# Minibinder mutants against an Aquimarina helix-turn-helix protein

The target was a helix-turn-helix type 11 domain-containing protein from Aquimarina.

Target sequence: MDCMIKHIKIIERMDQLIRLQATGAPEKFAKRLEISRTKLYRMIKLMRAFNAPIEYDIAIQSYVYTEAVGFSFGFYIRR

Starting binder: MSRILRALRAFFDRAEELDRQGRRRLDDPIRIPYDDDDIYLVFGFSERPIPGVSRAAFDEAVARAEAQ

The predicted pose of the binder on its target:
């Protein structure tokens, strides 16, 4: 349980930094998240499975969203 | 605890399945039934964010499960 919730919190942190175009290169990004580079790549793959259009932009040294997207997480009550 | 764990497990299983299939839809975030189809756990990225999604309600459910 704690592991899955930690993954969600890491994704939320990643979303914030990617949205701000402020992640840095993969090594720096992983350091800021306090995870390994291998884990970072796995988390990016996971976010892409959730429809995140993530690419790495070498010119600014940051992961970015390539399309305008909104992030949704939580409970939705159908009416 | 089992209800929230089942929803989280189903959520990550669904994501793995979509990754294997290579399918991607920006306007179709993952929705996992949590309670009798009246409550859904929503996670994803979409061109238009889903209105009415409450992070606080999810946090409360987790806190209740962890307090037991």
């Amino acid at each position: 349980m704690d592991c899955m919730i930690k993954h969600i919190k890491i994704i939320e942190r990643m979303d914030q930094l990617i949205r701000l175009q402020a992640t840095g290169a993969p090594e720096k990004f992983a350091k800021r998240l306090e995870i390994s580079r291998t884990k970072l790549y796995r988390m990016i793959k996971l976010m892409r499975a959730f429809n995140a259009p993530i690419e790495y932009d070498i010119a600014i040294q940051s992961y970015v969203y390539t399309e305008a997207v909104g992030f949704s997480f939580g409970f939705y009550i159908r009416r | 605890m089992s209800r929230i764990l089942r929803a989280l497990r189903a959520f990550f299983d669904r994501a793995e399945e979509l990754d294997r299939q290579g399918r991607r839809r920006l306007d179709d975030p993952i929705r996992i039934p949590y309670d009798d189809d009246d409550i859904y756990l929503v996670f994803g990225f979409s061109e238009r964010p889903i209105p009415g999604v409450s992070r606080a309600a999810f946090d409360e459910a987790v806190a209740r499960a962890e307090a037991q």

All structures and outcomes were computed predictions, and none was measured.

## Phe43Tyr/Phe45Met

On the binder's second strand, Phe43 touched target Ile11, Phe50, Phe71 and Phe73, while Phe45 lay among target residues including Met47, Phe50 and Tyr65. Predicted affinity worsened with Phe43Tyr/Phe45Met, so the starting binder remained the parent. The mutant could not be placed reliably. A buried hydroxyl or a lost aromatic ring might have suited this hydrophobic patch poorly.

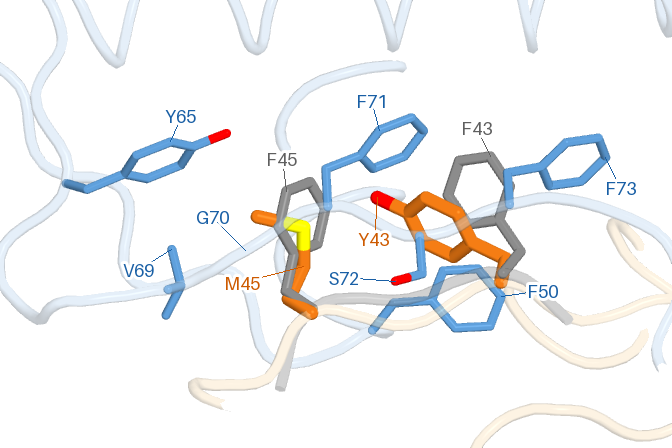
Phe43Tyr/Phe45Met, with old side chains in gray, new ones in orange and target residues, including Phe50, Tyr65, Phe71 and Phe73, in blue. Each close-up shows one of several predicted models, with close polar atoms joined by dashes; only those that persist from model to model count as bonds in the text.

## Tyr34Glu/Val53Ile

In the binder's loops, Tyr34 rested on target Phe75, and Val53 on target Phe73, Gly74 and Tyr76. Carrying Tyr34Glu/Val53Ile, the binder was impaired in predicted binding, and the parent was retained. No dependable arrangement emerged. A charge beside target Phe75 may have been unfavorable, but neither mutation was tested alone.

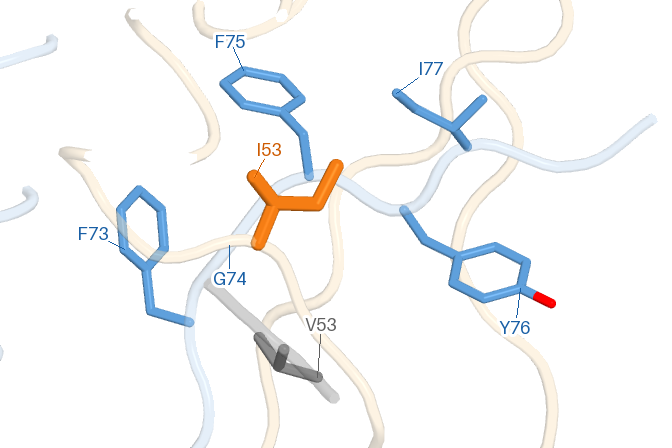
Val53Ile beside the target strand from Phe73 to Ile77.

## Phe11Ala

Phe11, in the binder's first helix, leaned against target Phe50. After Phe11Ala, the binder was predicted to bind far tighter and became the parent. Ala11 still touched Phe50, and binder Leu8 gained target Ile8 and Phe73, although binder Asp19 lost its salt bridge to target Lys45. Removing a crowded ring plausibly let the helix settle better.

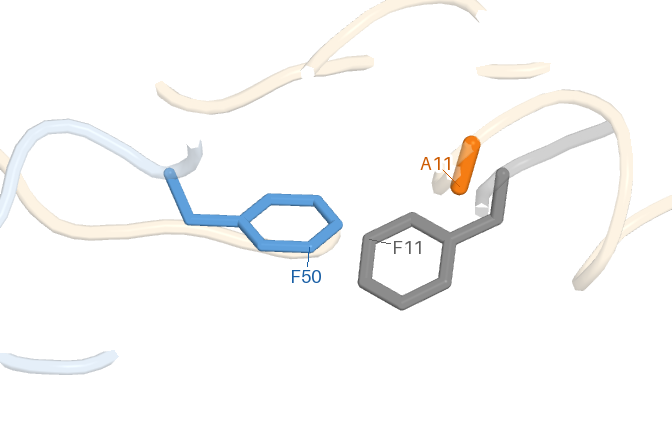
Phe11Ala next to target Phe50.

## Val53Trp/Ser54Val

Binder Val53 lay against target Phe73, Gly74 and Tyr76, and its loop neighbor Ser54 shared a backbone hydrogen bond with target Phe75. With Val53Trp/Ser54Val, the binder was expected to bind far less avidly, and the pair was dropped. Its placement was uncertain, so crowding by tryptophan was only a possible explanation.

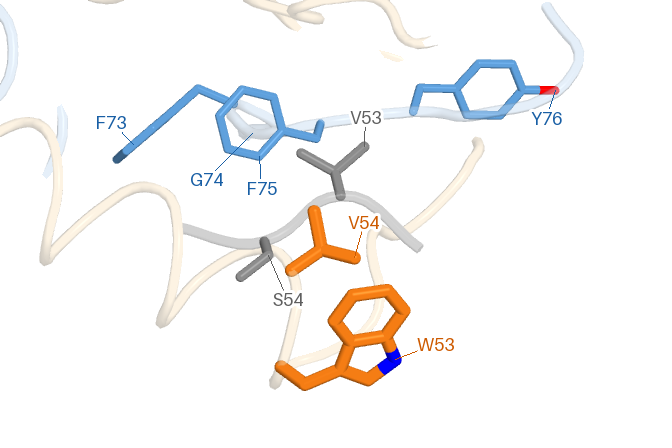
Val53Trp/Ser54Val with target Phe73, Gly74, Phe75 and Tyr76.

## Phe43Ile/Phe45Trp

Both of these binder strand residues touched target Phe50 and Phe71, with Phe43 also reaching target Ile8 and Ile11. According to the prediction, the Phe43Ile/Phe45Trp mutant bound better than the parent, which it replaced.

Ile43 kept target Phe50, Phe71 and Phe73 but released Ile8 and Ile11. Trp45 picked up target Ile11 and hydrogen-bonded to target Asp15 and Tyr65. An indole offers both a broad face and a hydrogen-bond donor, which probably suited this partly polar pocket. The smaller Ile43 may have made room, so the credit belonged to the pair.

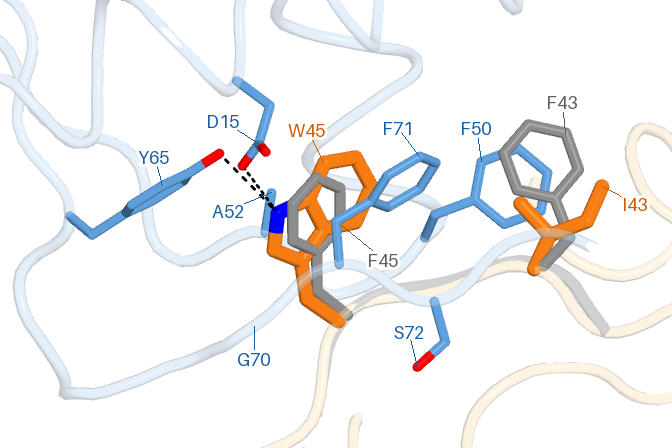
Phe43Ile/Phe45Trp among target Asp15, Phe50, Tyr65 and Phe71.

## Pro51Val

Binder loop residue Pro51 only grazed target Tyr76. Predicted affinity was roughly maintained with Pro51Val, which was not carried forward. Valine also just brushed Tyr76, suggesting that this position contributed little.

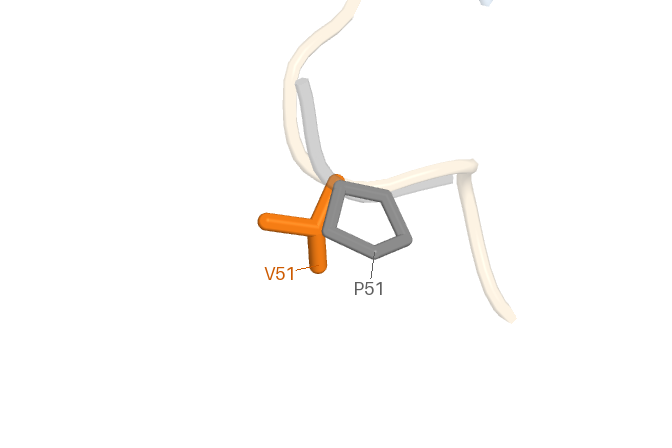
Pro51Val, with no target residue near enough to be drawn.

## Ile39Tyr

Ile39, on the binder's second strand, contacted target Phe75. Carrying Ile39Tyr, the binder was modelled as weaker than the parent and was set aside. Tyr39 reached target Ile77 as well as Phe75, but binder Ala61 lost Phe75. The larger ring may have disturbed the packing around that target residue.

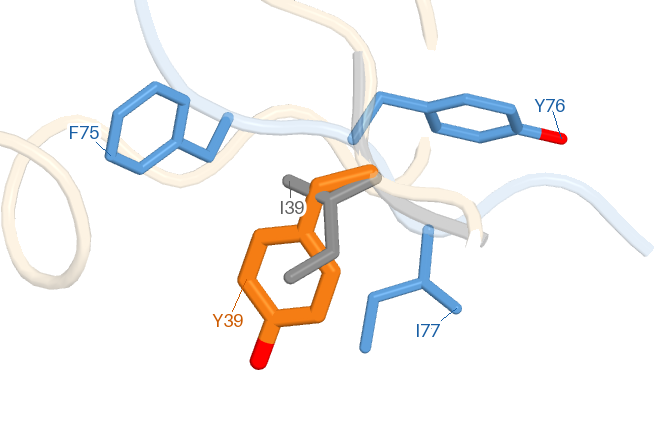
Ile39Tyr beside target Phe75, Tyr76 and Ile77.

## Trp45Leu/Ser54Thr

Binder Trp45 filled the pocket at target Asp15 and Tyr65, while binder Ser54 bonded through its backbone to target Phe75. After Trp45Leu/Ser54Thr, the binder was predicted to bind more loosely, and the parent stood. Thr54 preserved its backbone bond. Leu45 lost target Ile11 and Met47, along with the hydrogen bonds to Asp15, Tyr65 and the Phe50 backbone. An underfilled pocket seemed the likelier cause, though it was not isolated.

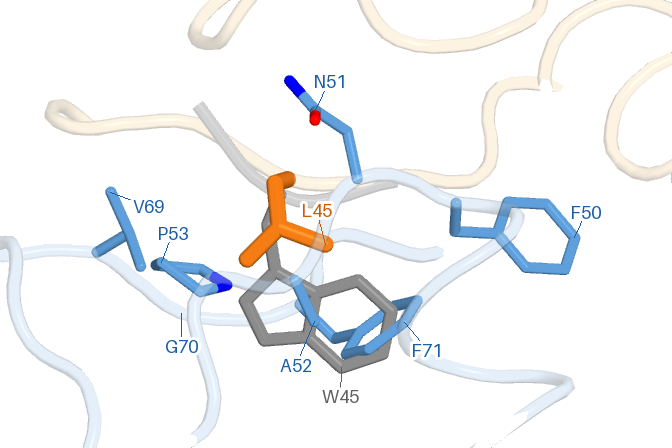
Trp45Leu with target Phe50, Asn51, Ala52, Val69 and Phe71.

## Val62Leu

Val62, in the binder's second helix, had no consistent target contact in the parent. With Val62Leu, the binder was expected to bind more avidly, and it became the new parent. Leu62 met target Ile5, as did binder Leu8 and Phe58. The longer side chain probably bridged a gap and completed a small hydrophobic cluster.

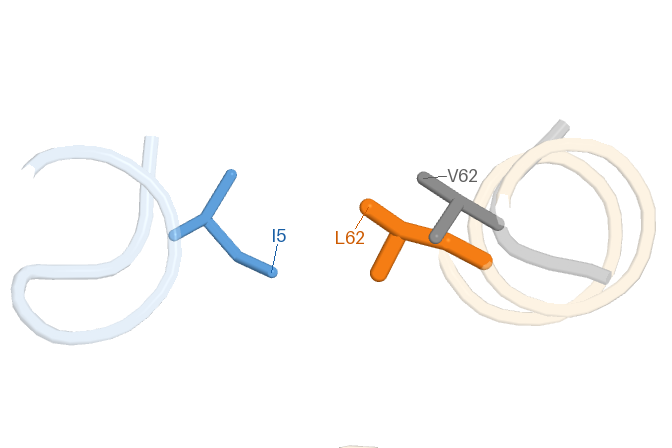
Val62Leu next to target Ile5.

## Tyr34Met

Binder loop residue Tyr34 sat against target Phe75. According to the prediction, the Tyr34Met mutant bound about as well as the parent, which was kept. Methionine held the same contact, so a nonpolar side chain without a ring appeared sufficient.

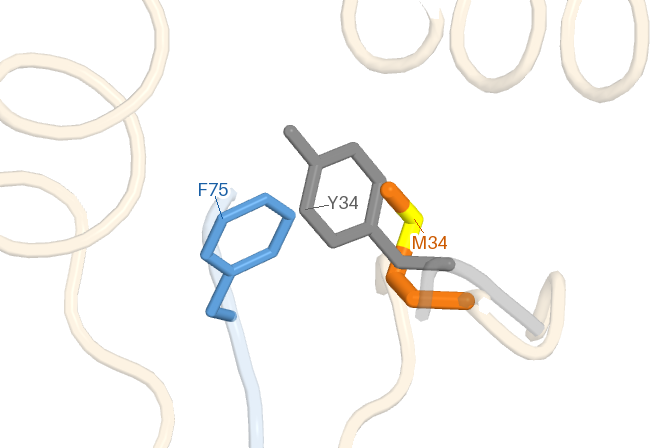
Tyr34Met beside target Phe75.

## Arg25Lys

Arg25, in a binder loop, hydrogen-bonded through its backbone to target Asn51. Computed affinity was essentially maintained with Arg25Lys, and the parent did not change. Lys25 made the same bond, consistent with an interaction that depended little on the side chain.

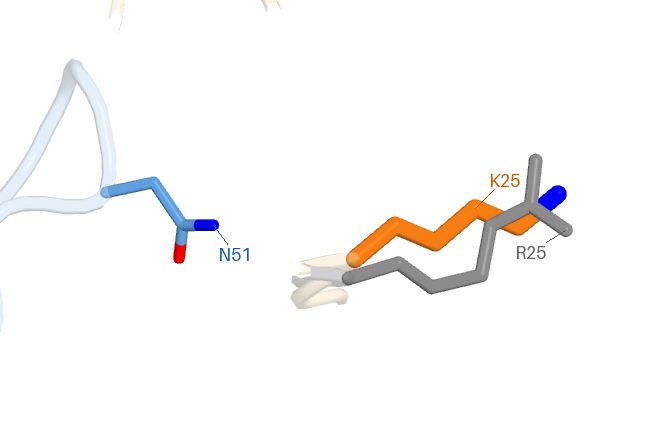
Arg25Lys near target Asn51.

## Ile30Lys

Ile30, on the binder's first strand, touched target Phe50. Carrying Ile30Lys, the binder was severely impaired in predicted binding and was discarded. Lysine still reached Phe50, but binder Trp45 lost contact with target Asn51. The likely cost was partly burying a charge against an aromatic ring.

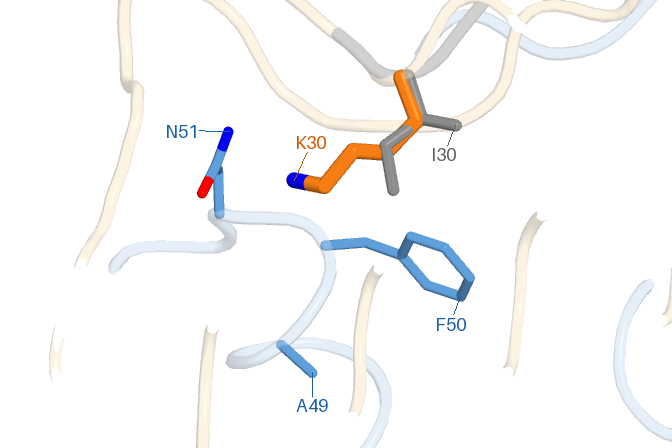
Ile30Lys with target Ala49, Phe50 and Asn51.

## Ala15Tyr/Phe58Asn

Ala15, in the binder's first helix, touched target Ala49 and Phe50. Phe58, in its second, contacted target Ile5, Phe73 and Phe75. After Ala15Tyr/Phe58Asn, the binder was predicted to bind far more loosely, and neither mutation was kept.

Tyr15 touched target Phe50 and Asn51. Asn58 hydrogen-bonded to the backbone of target Phe73 and Phe75 but gave up packing against Ile5 and Phe75. The new bonds may not have repaid the lost hydrophobic burial, and tyrosine may also have displaced the first helix, where Leu5 and Arg9 lost target Met4.

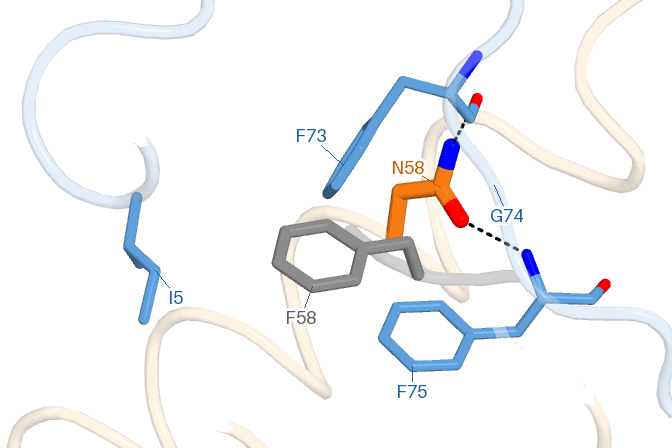
Phe58Asn with target Ile5, Phe73, Gly74 and Phe75.

## Ala57Leu

Ala57, in the binder's second helix, bordered target Phe75. With Ala57Leu, the binder was expected to bind much as before, so alanine stayed. Leucine added target Ile77, but that contact was perhaps too peripheral to matter.

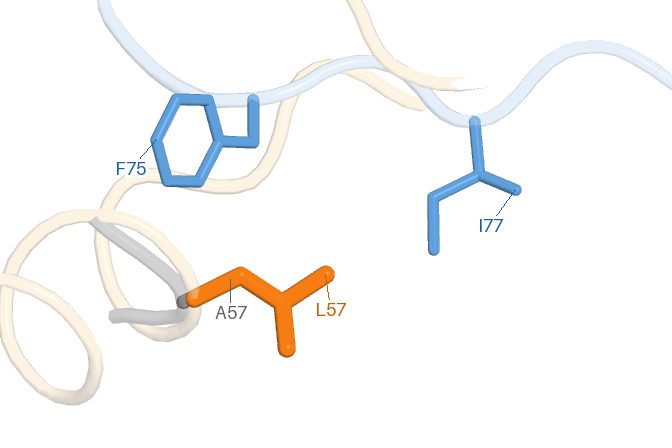
Ala57Leu beside target Phe75 and Ile77.

## Gly44Ile/Val53Asn

Gly44, on the binder's second strand, paired backbones with target Ser72, while binder Val53 covered target Phe73 and Gly74. According to the prediction, the Gly44Ile/Val53Asn mutant bound far worse than the parent and was not adopted.

Ile44 kept the backbone bond, but Asn53 merely skimmed target Phe75, and binder Trp45 lost its hydrogen bonds to target Asp15 and Phe50. Added bulk may have shifted the neighboring tryptophan, or asparagine may have loosened the loop. The two effects could not be separated.

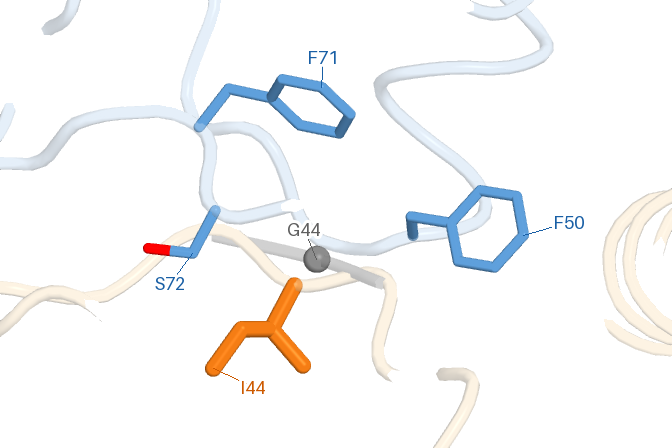
Gly44Ile near target Phe50, Phe71 and Ser72.

## Phe58Ser

Binder Phe58 spanned target Ile5, Phe73 and Phe75. Predicted affinity worsened sharply with Phe58Ser, and the parent was retained. Serine touched only target Gly74 and Phe75, while binder Val53 lost target Phe73 and binder Ala61 lost Phe75. The ring apparently supported the surrounding packing, and its removal could also have explained the Ala15Tyr/Phe58Asn result.

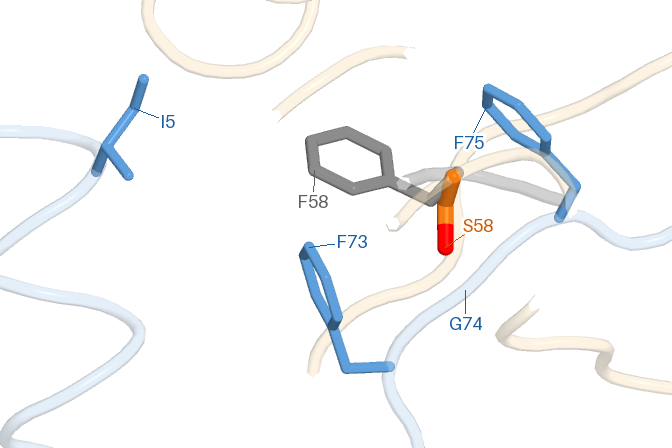
Phe58Ser with target Ile5, Phe73, Gly74 and Phe75.

## Phe11Ala/Phe43Ile/Phe45Trp/Val62Leu

The best design combined these four mutations. It ranked far above the starting binder in predicted binding, with a confidently modelled interface.

Final binder: MSRILRALRAAFDRAEELDRQGRRRLDDPIRIPYDDDDIYLVIGWSERPIPGVSRAAFDEALARAEAQ

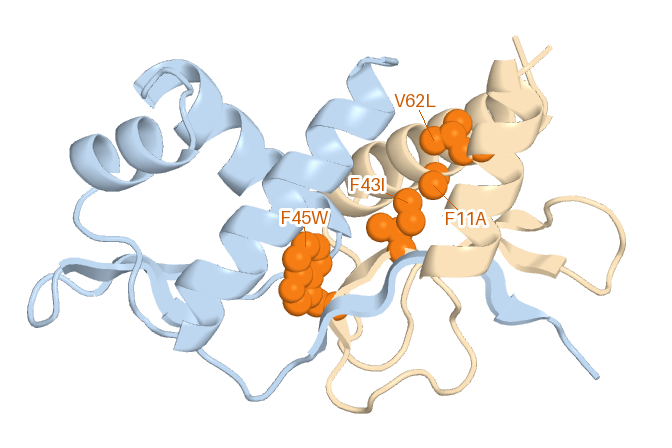
The whole final complex, with the target in pale blue, the binder in pale orange and the side chains that differ from the start as orange spheres.

## What the predictions favored

The predictions favored a binder strand paired along target Gly70 to Arg78, with nonpolar side chains covering target Phe50, Phe71, Phe73 and Phe75. On the binder, they preferred Trp45 together with Ile43, the indole reaching target Asp15 and Tyr65. They also favored a large hydrophobic ring at position 58, leucine at 62 to reach target Ile5, and a small residue at 11 beside target Phe50.

They disfavored lysine at binder position 30, small polar residues at 58 and tyrosine at 39. Every mutant that replaced binder Gly44 or Val53, or removed the ring at 45, also fared worse, although each carried a second mutation. Binder positions 25, 34, 51 and 57 tolerated the single substitutions tried, without a clear predicted gain.